# Single mutations in a nanobody directed at a clan AA aspartic protease

The starting design is a 122-residue nanobody modeled against a clan AA aspartic protease from Candidatus Gottesmanbacteria. All structures and binding changes described here come from computation, not from measurement.

Target sequence: MIYLSASHHPHAKVHVKFNNTWSTVDCLIDTGFSSGIALPVKYLSLINERAKWRQSFELADGSLVELDVYKLSIRYADKTKIVSAIFSQGKDALLGVEFLDGYSLFLDLKNYKVSLS

Starting binder sequence: QVQLQESGGGLVQAGGSLRLSCAASGRTSSIFLMGWFRQAPGKEREFVAAVIWSDGTIYNADSVKGRFTISRDNAKNTVSLQMNSLKPEDTAVYYCAAFVSSGGGFGLPTYWGQGTQVTVSS

This is the structural model for those sequences.
């Protein structure tokens, strides 16, 4: 399911594979986020896999931070992609360009419509 | 910039209890969450329990719910794991982890302790 929040931000409900079980995660669509998904720490209890590697990320102020990166399967509209995942301090999961690549994202804030196809 | 020191591991019989402790030092004001992971021989490291430093929100893995209790002592920058009703399958190296704020970034850099062995005999 894809929708606009009350504050007009685009969201998608996707299925994420945790410990061989698919769970629905409501994600903010964030075209400024390069990886696949950023997960709030409440999802720590659902991930039984080690970080696959560490990667440096550049913050908006130009500084670097090293993060543990995981691989996760995400399903949307009967298609599945394996993407990079990180943990974040935010309340919302973020769905980034690594996942969105290969879809058409349509956002119409004049008519309050959004689609991902 | 955060150092972690675990203590309290050891050998215990099934049904017994242990209490693990982890003391954080260094730039502890940036700590967002502290918790415990474990790794049994031949298995992947898995999440056990964690606590959000600011508000005390607790997360537990399903495999330890009801048996393990995580707690924090903000004054000592310490997190503890009370492990009750221990089973042989709880045998693992237990690692303390600190997830820190990246100062305006959204990611959470992670620092790890050296690990403490817990062995549960039948």
């Amino acid at each position: 399911m894809i929708y606009l929040s009350a504050s007009h931000h685009p969201h998608a409900k996707v299925h994420v594979k945790f410990n061989n079980t698919w769970s629905t995660v409501d994600c903010l669509i964030d075209t400024g986020f390069s990886s696949g998904i950023a997960l709030p720490v409440k999802y720590l209890s659902l991930i039984n896999e080690r970080a696959k590697w560490r990667q440096s990320f550049e913050l908006a102020d130009g500084s670097l931070v090293e993060l543990d990166v995981y691989k996760l399967s995400i399903r949307y509209a009967d298609k599945t992609k394996i993407v990079s995942a990180i943990f974040s301090q935010g309340k919302d999961a973020l769905l980034g360009v690594e996942f969105l690549d290969g879809y058409s994202l349509f956002l119409d804030l004049k008519n309050y419509k959004v689609s991902l196809s | 910039q955060v150092q972690l020191q675990e203590s309290g591991g050891g050998l215990v019989q099934a049904g017994g209890s242990l209490r693990l402790s982890c003391a954080a030092s260094g730039r502890t004001s940036s700590i967002f969450l502290m918790g415990w992971f474990r790794q049994a021989p031949g298995k992947e490291r898995e999440f056990v329990a964690a606590v959000i430093w600011s508000d005390g929100t607790i997360y537990n893995a399903d495999s330890v719910k009801g048996r393990f209790t995580i707690s924090r002592d903000n004054a000592k920058n310490t997190v503890s794991l009370q492990m009750n009703s221990l089973k042989p399958e709880d045998t693992a190296v237990y690692y303390c982890a600190a997830f820190v704020s990246s100062g305006g970034g959204f990611g959470l850099p992670t620092y790890w302790g050296q690990g403490t062995q817990v062995t549960v005999s039948s």

Residues are numbered sequentially along each chain, without an antibody numbering scheme. The binder covers a target helix bearing Val41, Lys42, Leu44 and Ser45, using Phe32 and Leu33 of CDR1, framework Phe47, Tyr59 of CDR2 and Phe99 of CDR3. Further along CDR3, binder Gly105, Phe106 and Leu108 form backbone hydrogen bonds to the target segment from Phe87 to Gln89, and Pro109 rests on a target strand at Val65 and Leu67. This design is the initial running best.

## 1. Leu108 to Phe

Engineered into the running best, the Leu108 to Phe mutation is predicted to loosen binding. Binder Leu108, in CDR3, pairs its backbone with target Phe87 and lies against Phe87, Ser88 and Gln89. The variant has no reliable pose, so its contacts are unknown, but a rigid ring may be too bulky beside this backbone pairing. Leu108 stays.

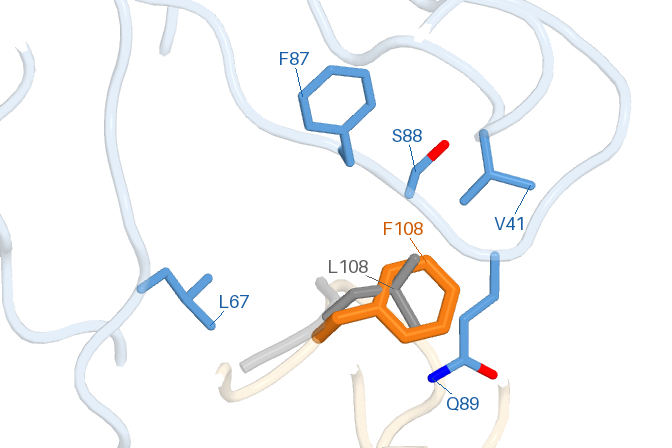
Binder Leu108 to Phe near target Phe87, Ser88 and Gln89, with the old side chain in gray, the new one in orange and target residues in blue. Only one of the repeated predictions is pictured each time, with dashes for its possible hydrogen bonds; the text counts only contacts that most of the models share.

## 2. Phe99 to Ile

For Phe99 to Ile, computed binding is sharply down. The ring of binder Phe99, near the start of CDR3, rests on Leu44 of the target helix. With isoleucine, the binder cannot be placed with confidence. Hydrophobicity alone appears insufficient here, perhaps because the shorter, branched side chain lacks the ring's reach. The mutation is discarded.

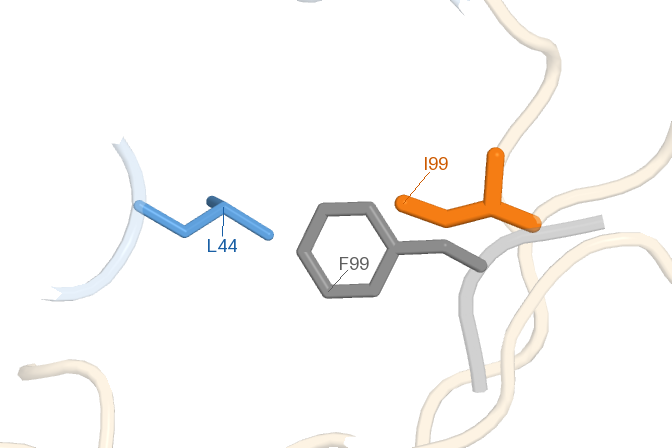
Binder Phe99 to Ile beside target Leu44.

## 3. Leu108 to Ile

Introduced into the binder, Leu108 to Ile gives a compromised predicted affinity. No dependable pose replaces the one in which Leu108 lies along target Phe87 to Gln89. Isoleucine is the same size as leucine but branches next to the backbone, which suggests that shape matters here as well as bulk. Leucine is retained.

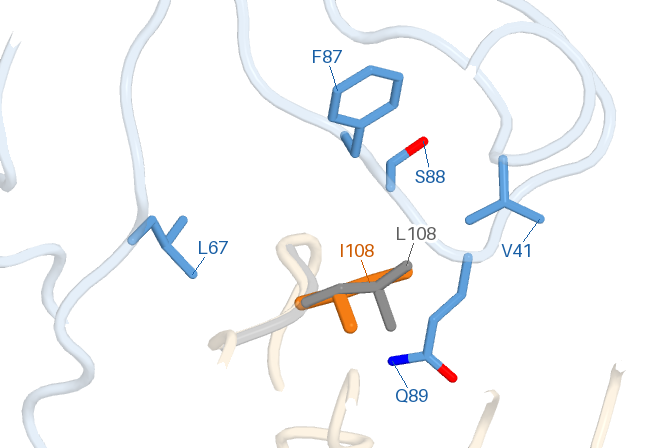
Binder Leu108 to Ile near target Val41, Leu67, Phe87, Ser88 and Gln89.

## 4. Phe32 to Asn

When Phe32 to Asn is modeled, the complex is strongly destabilized. Binder Phe32, in CDR1, spans target Val41 on the helix and Gln89 in a loop, whereas the variant's position on the target is uncertain. A small polar amide probably cannot replace the broad nonpolar surface that links these two parts of the site. Phe32 remains.

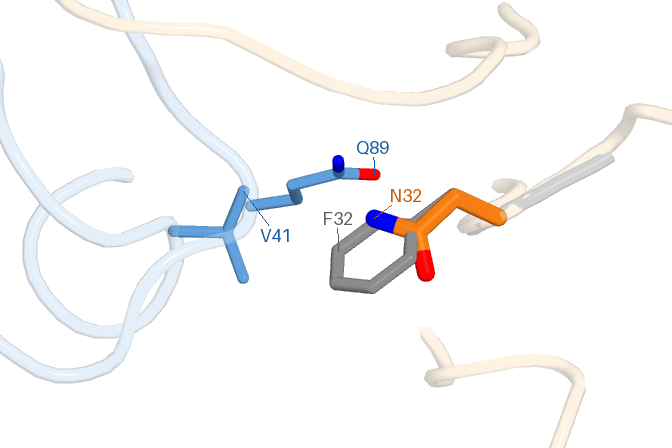
Binder Phe32 to Asn near target Val41 and Gln89, with the variant superposed on the earlier design's pose.

## 5. Phe99 to Val

The Phe99 to Val mutant should, by prediction, bind far less avidly than the running best. The ring that meets target Leu44 is removed, and again no trustworthy pose emerges. Valine and isoleucine are both smaller than phenylalanine and β-branched, so lost surface, altered shape or both could be responsible. The running best is unchanged.

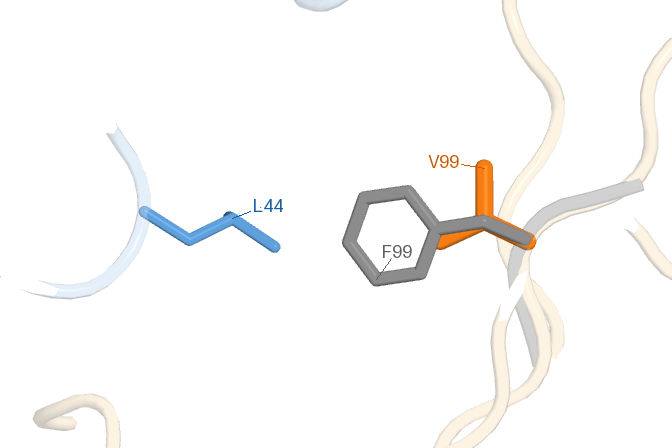
Binder Phe99 to Val beside target Leu44, with the variant superposed on the earlier design's pose.

## 6. Tyr59 to Asp

Placed in the running best, the Tyr59 to Asp mutation weakens predicted binding. Binder Tyr59, in CDR2, lies against target Val41 and Lys42, while aspartate only grazes Lys42 and Ser45. A carboxylate might seem a natural partner for lysine, but no salt bridge appears. Covering the helix with a ring is apparently worth more than the opposite charge, and tyrosine is kept.

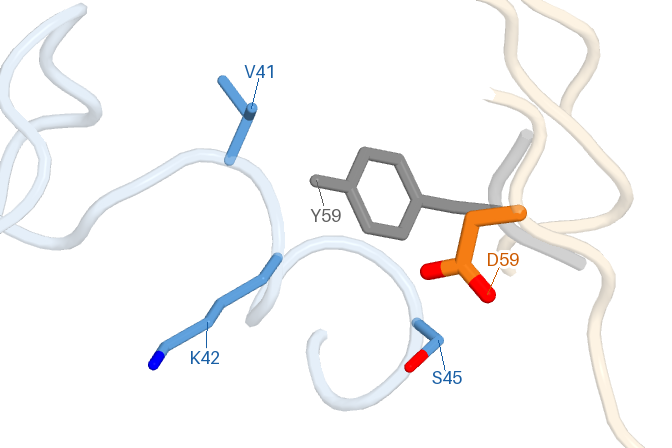
Binder Tyr59 to Asp near target Val41, Lys42 and Ser45.

## 7. Leu33 to Met

With Leu33 to Met, computed binding is down. Binder Leu33, in CDR1, sits against target Val41 and Leu44, and methionine reaches the same pair. The contacts therefore do not explain the loss, although ordering a more flexible side chain could carry a cost. The mutation is not adopted.

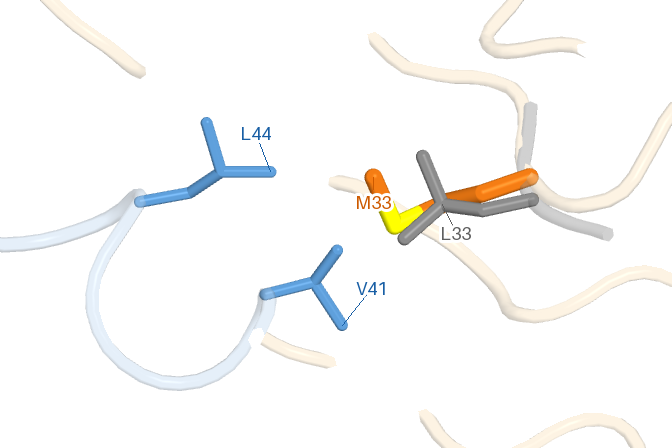
Binder Leu33 to Met beside target Val41 and Leu44.

## 8. Pro109 to Ile

Pro109 to Ile gives the binder an improved predicted affinity. In CDR3, proline contacts target Val65 and Leu67, whereas isoleucine lies against Glu66 and Leu67. Binder Thr110 also gains backbone and side-chain hydrogen bonds to target Asp68, and binder Phe106 gains contact with target Ser88. Replacing the constrained proline with a residue that favors extended backbone plausibly lets CDR3 settle along the target strand. This variant becomes the running best.

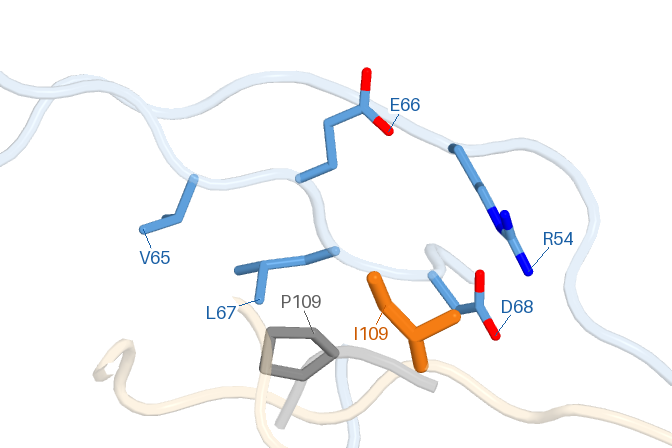
Binder Pro109 to Ile near target Arg54 and the stretch from Val65 to Asp68.

## 9. Leu33 to Phe

Modeling Leu33 to Phe yields a destabilized complex. The ring touches target Val41 and Leu44, just as leucine does, so the contacts again offer no clear cause. Together with the methionine result, this suggests that the position needs a particular fit rather than more hydrophobic bulk. Leu33 stays.

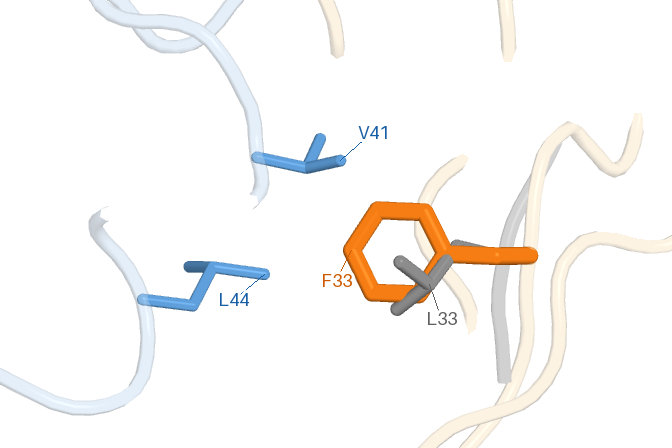
Binder Leu33 to Phe beside target Val41 and Leu44.

## 10. Ile109 to Val

The Ile109 to Val mutant is expected to bind about as avidly as the running best. Binder Ile109 lies against target Glu66 and Leu67, while the shorter valine only brushes Arg54, Glu66 and Asp68. Since the lighter contact costs little, the advantage over proline may come mainly from the backbone geometry that both residues allow. With no clear gain, isoleucine is retained.

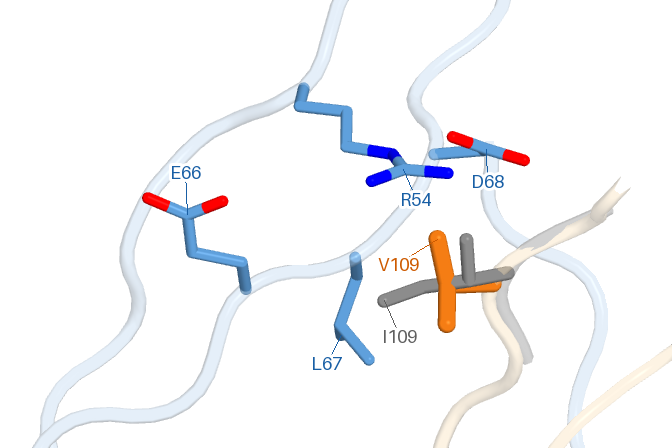
Binder Ile109 to Val near target Arg54, Glu66, Leu67 and Asp68.

## 11. Leu108 to Ile

Engineered into the running best that now carries Ile109, the Leu108 to Ile mutation is predicted to loosen binding severely. In this background, binder Leu108 pairs its backbone with both target Asp68 and Phe87, and its side chain still lies along Phe87 to Gln89. The variant has no credible pose. Branching next to the backbone may disturb a residue that now connects two target strands, and leucine is kept.

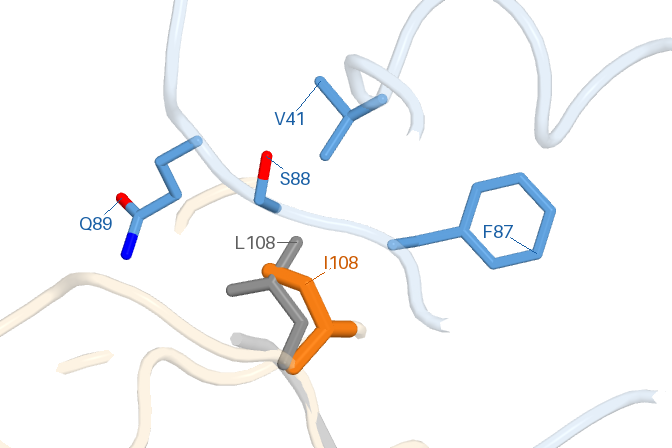
Binder Leu108 to Ile near target Val41, Phe87, Ser88 and Gln89.

## 12. Thr110 to Ser

For Thr110 to Ser, computed binding is up. Binder Thr110, in CDR3, hydrogen-bonds to target Asp68 through both backbone and side chain. Serine keeps these bonds and adds a backbone hydrogen bond to target Arg54, which binder Ile109 now also contacts. Removing the methyl group while keeping the hydroxyl probably allows a closer approach. Ser110 joins Ile109 in the running best.

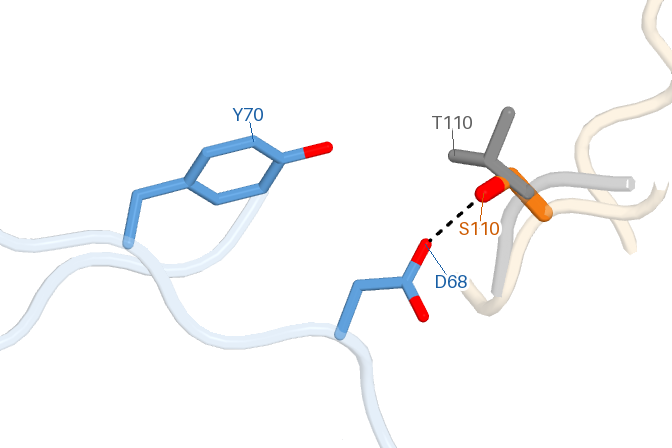
Binder Thr110 to Ser near target Asp68 and Tyr70.

## 13. Leu33 to Pro

Introducing Leu33 to Pro lowers the predicted affinity. Proline keeps the contact with target Val41 but no longer reaches Leu44, and a new contact between binder Ile109 and target Asp68 evidently does not compensate. Like methionine and phenylalanine, proline seems unable to reproduce the fit of leucine against the helix, and it also constrains the CDR1 backbone. The mutation is discarded.

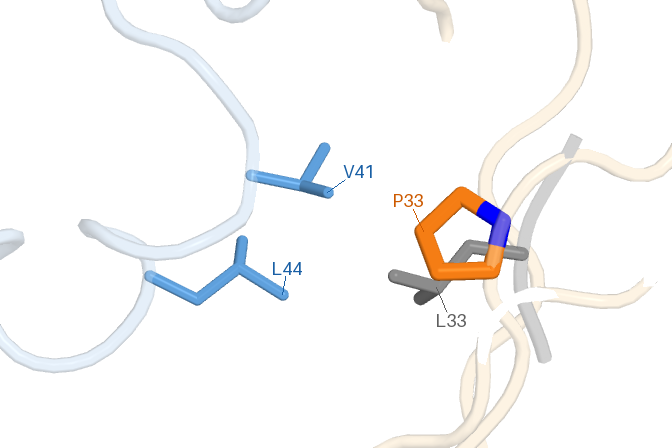
Binder Leu33 to Pro beside target Val41 and Leu44.

## 14. Ser110 to Glu

When Ser110 to Glu is modeled, the complex loses stability. Glutamate keeps the backbone bond to target Asp68 and hydrogen-bonds to target Tyr70 and the Ala51 backbone, while binder Phe37 gains contact with target Ile47. However, a negative charge now sits beside Asp68 where serine offered a hydrogen bond. The contacts of binder residues 109 and 110 with target Arg54 disappear, as does the backbone pairing of Leu108 with Asp68. Repulsion and added length probably outweigh the new interactions, and serine remains.

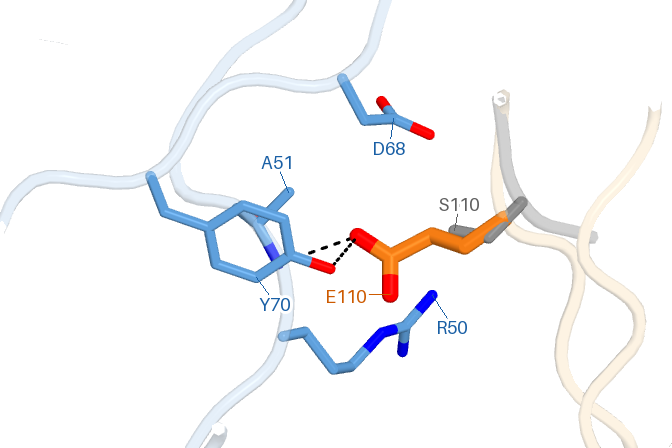
Binder Ser110 to Glu near target Arg50, Ala51, Asp68 and Tyr70.

## 15. Phe99 to Ile

The Phe99 to Ile mutant, now made alongside Ile109 and Ser110, is expected to bind much less avidly than the running best. Replacing the ring that lies on target Leu44 once more leaves the binder without a well-defined pose. The added hydrogen bonds further along CDR3 apparently cannot substitute for it. Phe99 is retained.

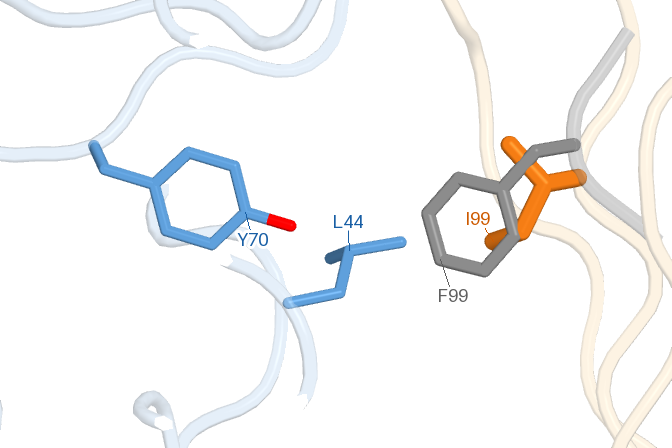
Binder Phe99 to Ile near target Leu44 and Tyr70.

## 16. Val100 to Ala

Built into the running best, the Val100 to Ala mutation is predicted to tighten binding. Neither residue at this CDR3 position makes a persistent contact with the target. Elsewhere, binder Phe106 gains contact with target Gly90, and binder Ser101 loses its hydrogen bond to target Gln89. These shifts do not clearly explain the gain, which may arise indirectly from the shape of the loop. Ala100 is carried forward.

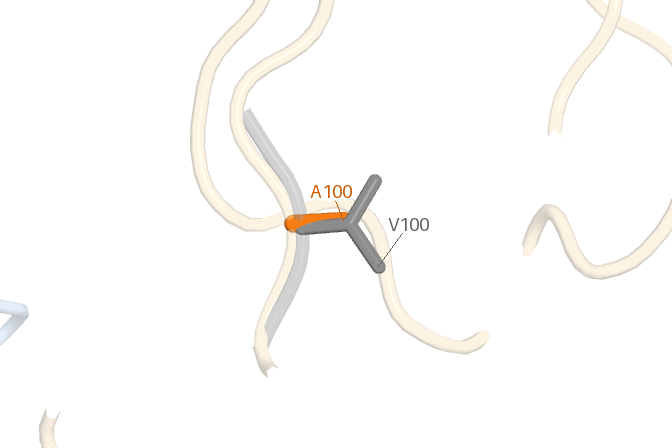
Binder Val100 to Ala, with no target residue close enough to be drawn.

## The best design and what the target favors

The best design combines three CDR3 mutations: Val100 to Ala, Pro109 to Ile and Thr110 to Ser. Its predicted binding is far better than that of the starting design, and its interface is modeled with confidence.

Final binder sequence: QVQLQESGGGLVQAGGSLRLSCAASGRTSSIFLMGWFRQAPGKEREFVAAVIWSDGTIYNADSVKGRFTISRDNAKNTVSLQMNSLKPEDTAVYYCAAFASSGGGFGLISYWGQGTQVTVSS

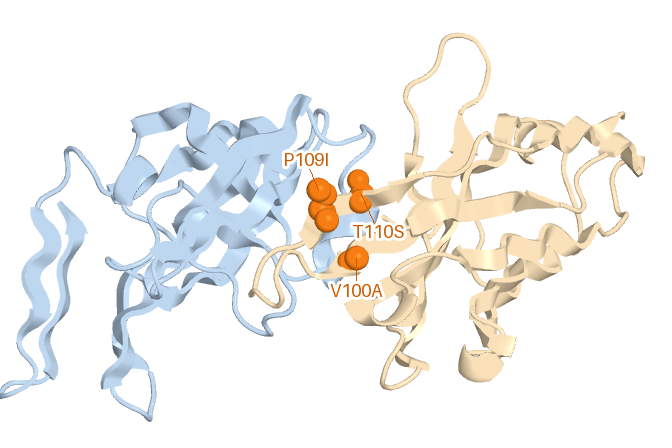
The final complex, with the target in pale blue, the binder in pale orange and the side chains that differ from the start as orange spheres.

Over the target helix at Val41, Lys42 and Leu44, the predictions favor well-fitted hydrophobic side chains: phenylalanine at binder positions 32 and 99, leucine at 33 and tyrosine at 59. They disfavor asparagine at 32, aspartate at 59 and smaller β-branched residues at 99. At 33, methionine, phenylalanine and proline all fall short of leucine.

Along target Phe87 to Gln89 and the strand bearing Asp68, the predictions favor a CDR3 that forms backbone hydrogen bonds. Binder Gly105 and Phe106 contribute such bonds, although neither is varied here. Position 108 prefers leucine to isoleucine or phenylalanine, and 109 accepts isoleucine or valine in place of proline. Position 110 is best served by serine, whose small hydroxyl side chain suits target Asp68, while a negative charge there is best avoided. Away from direct contact, alanine is favored over valine at 100.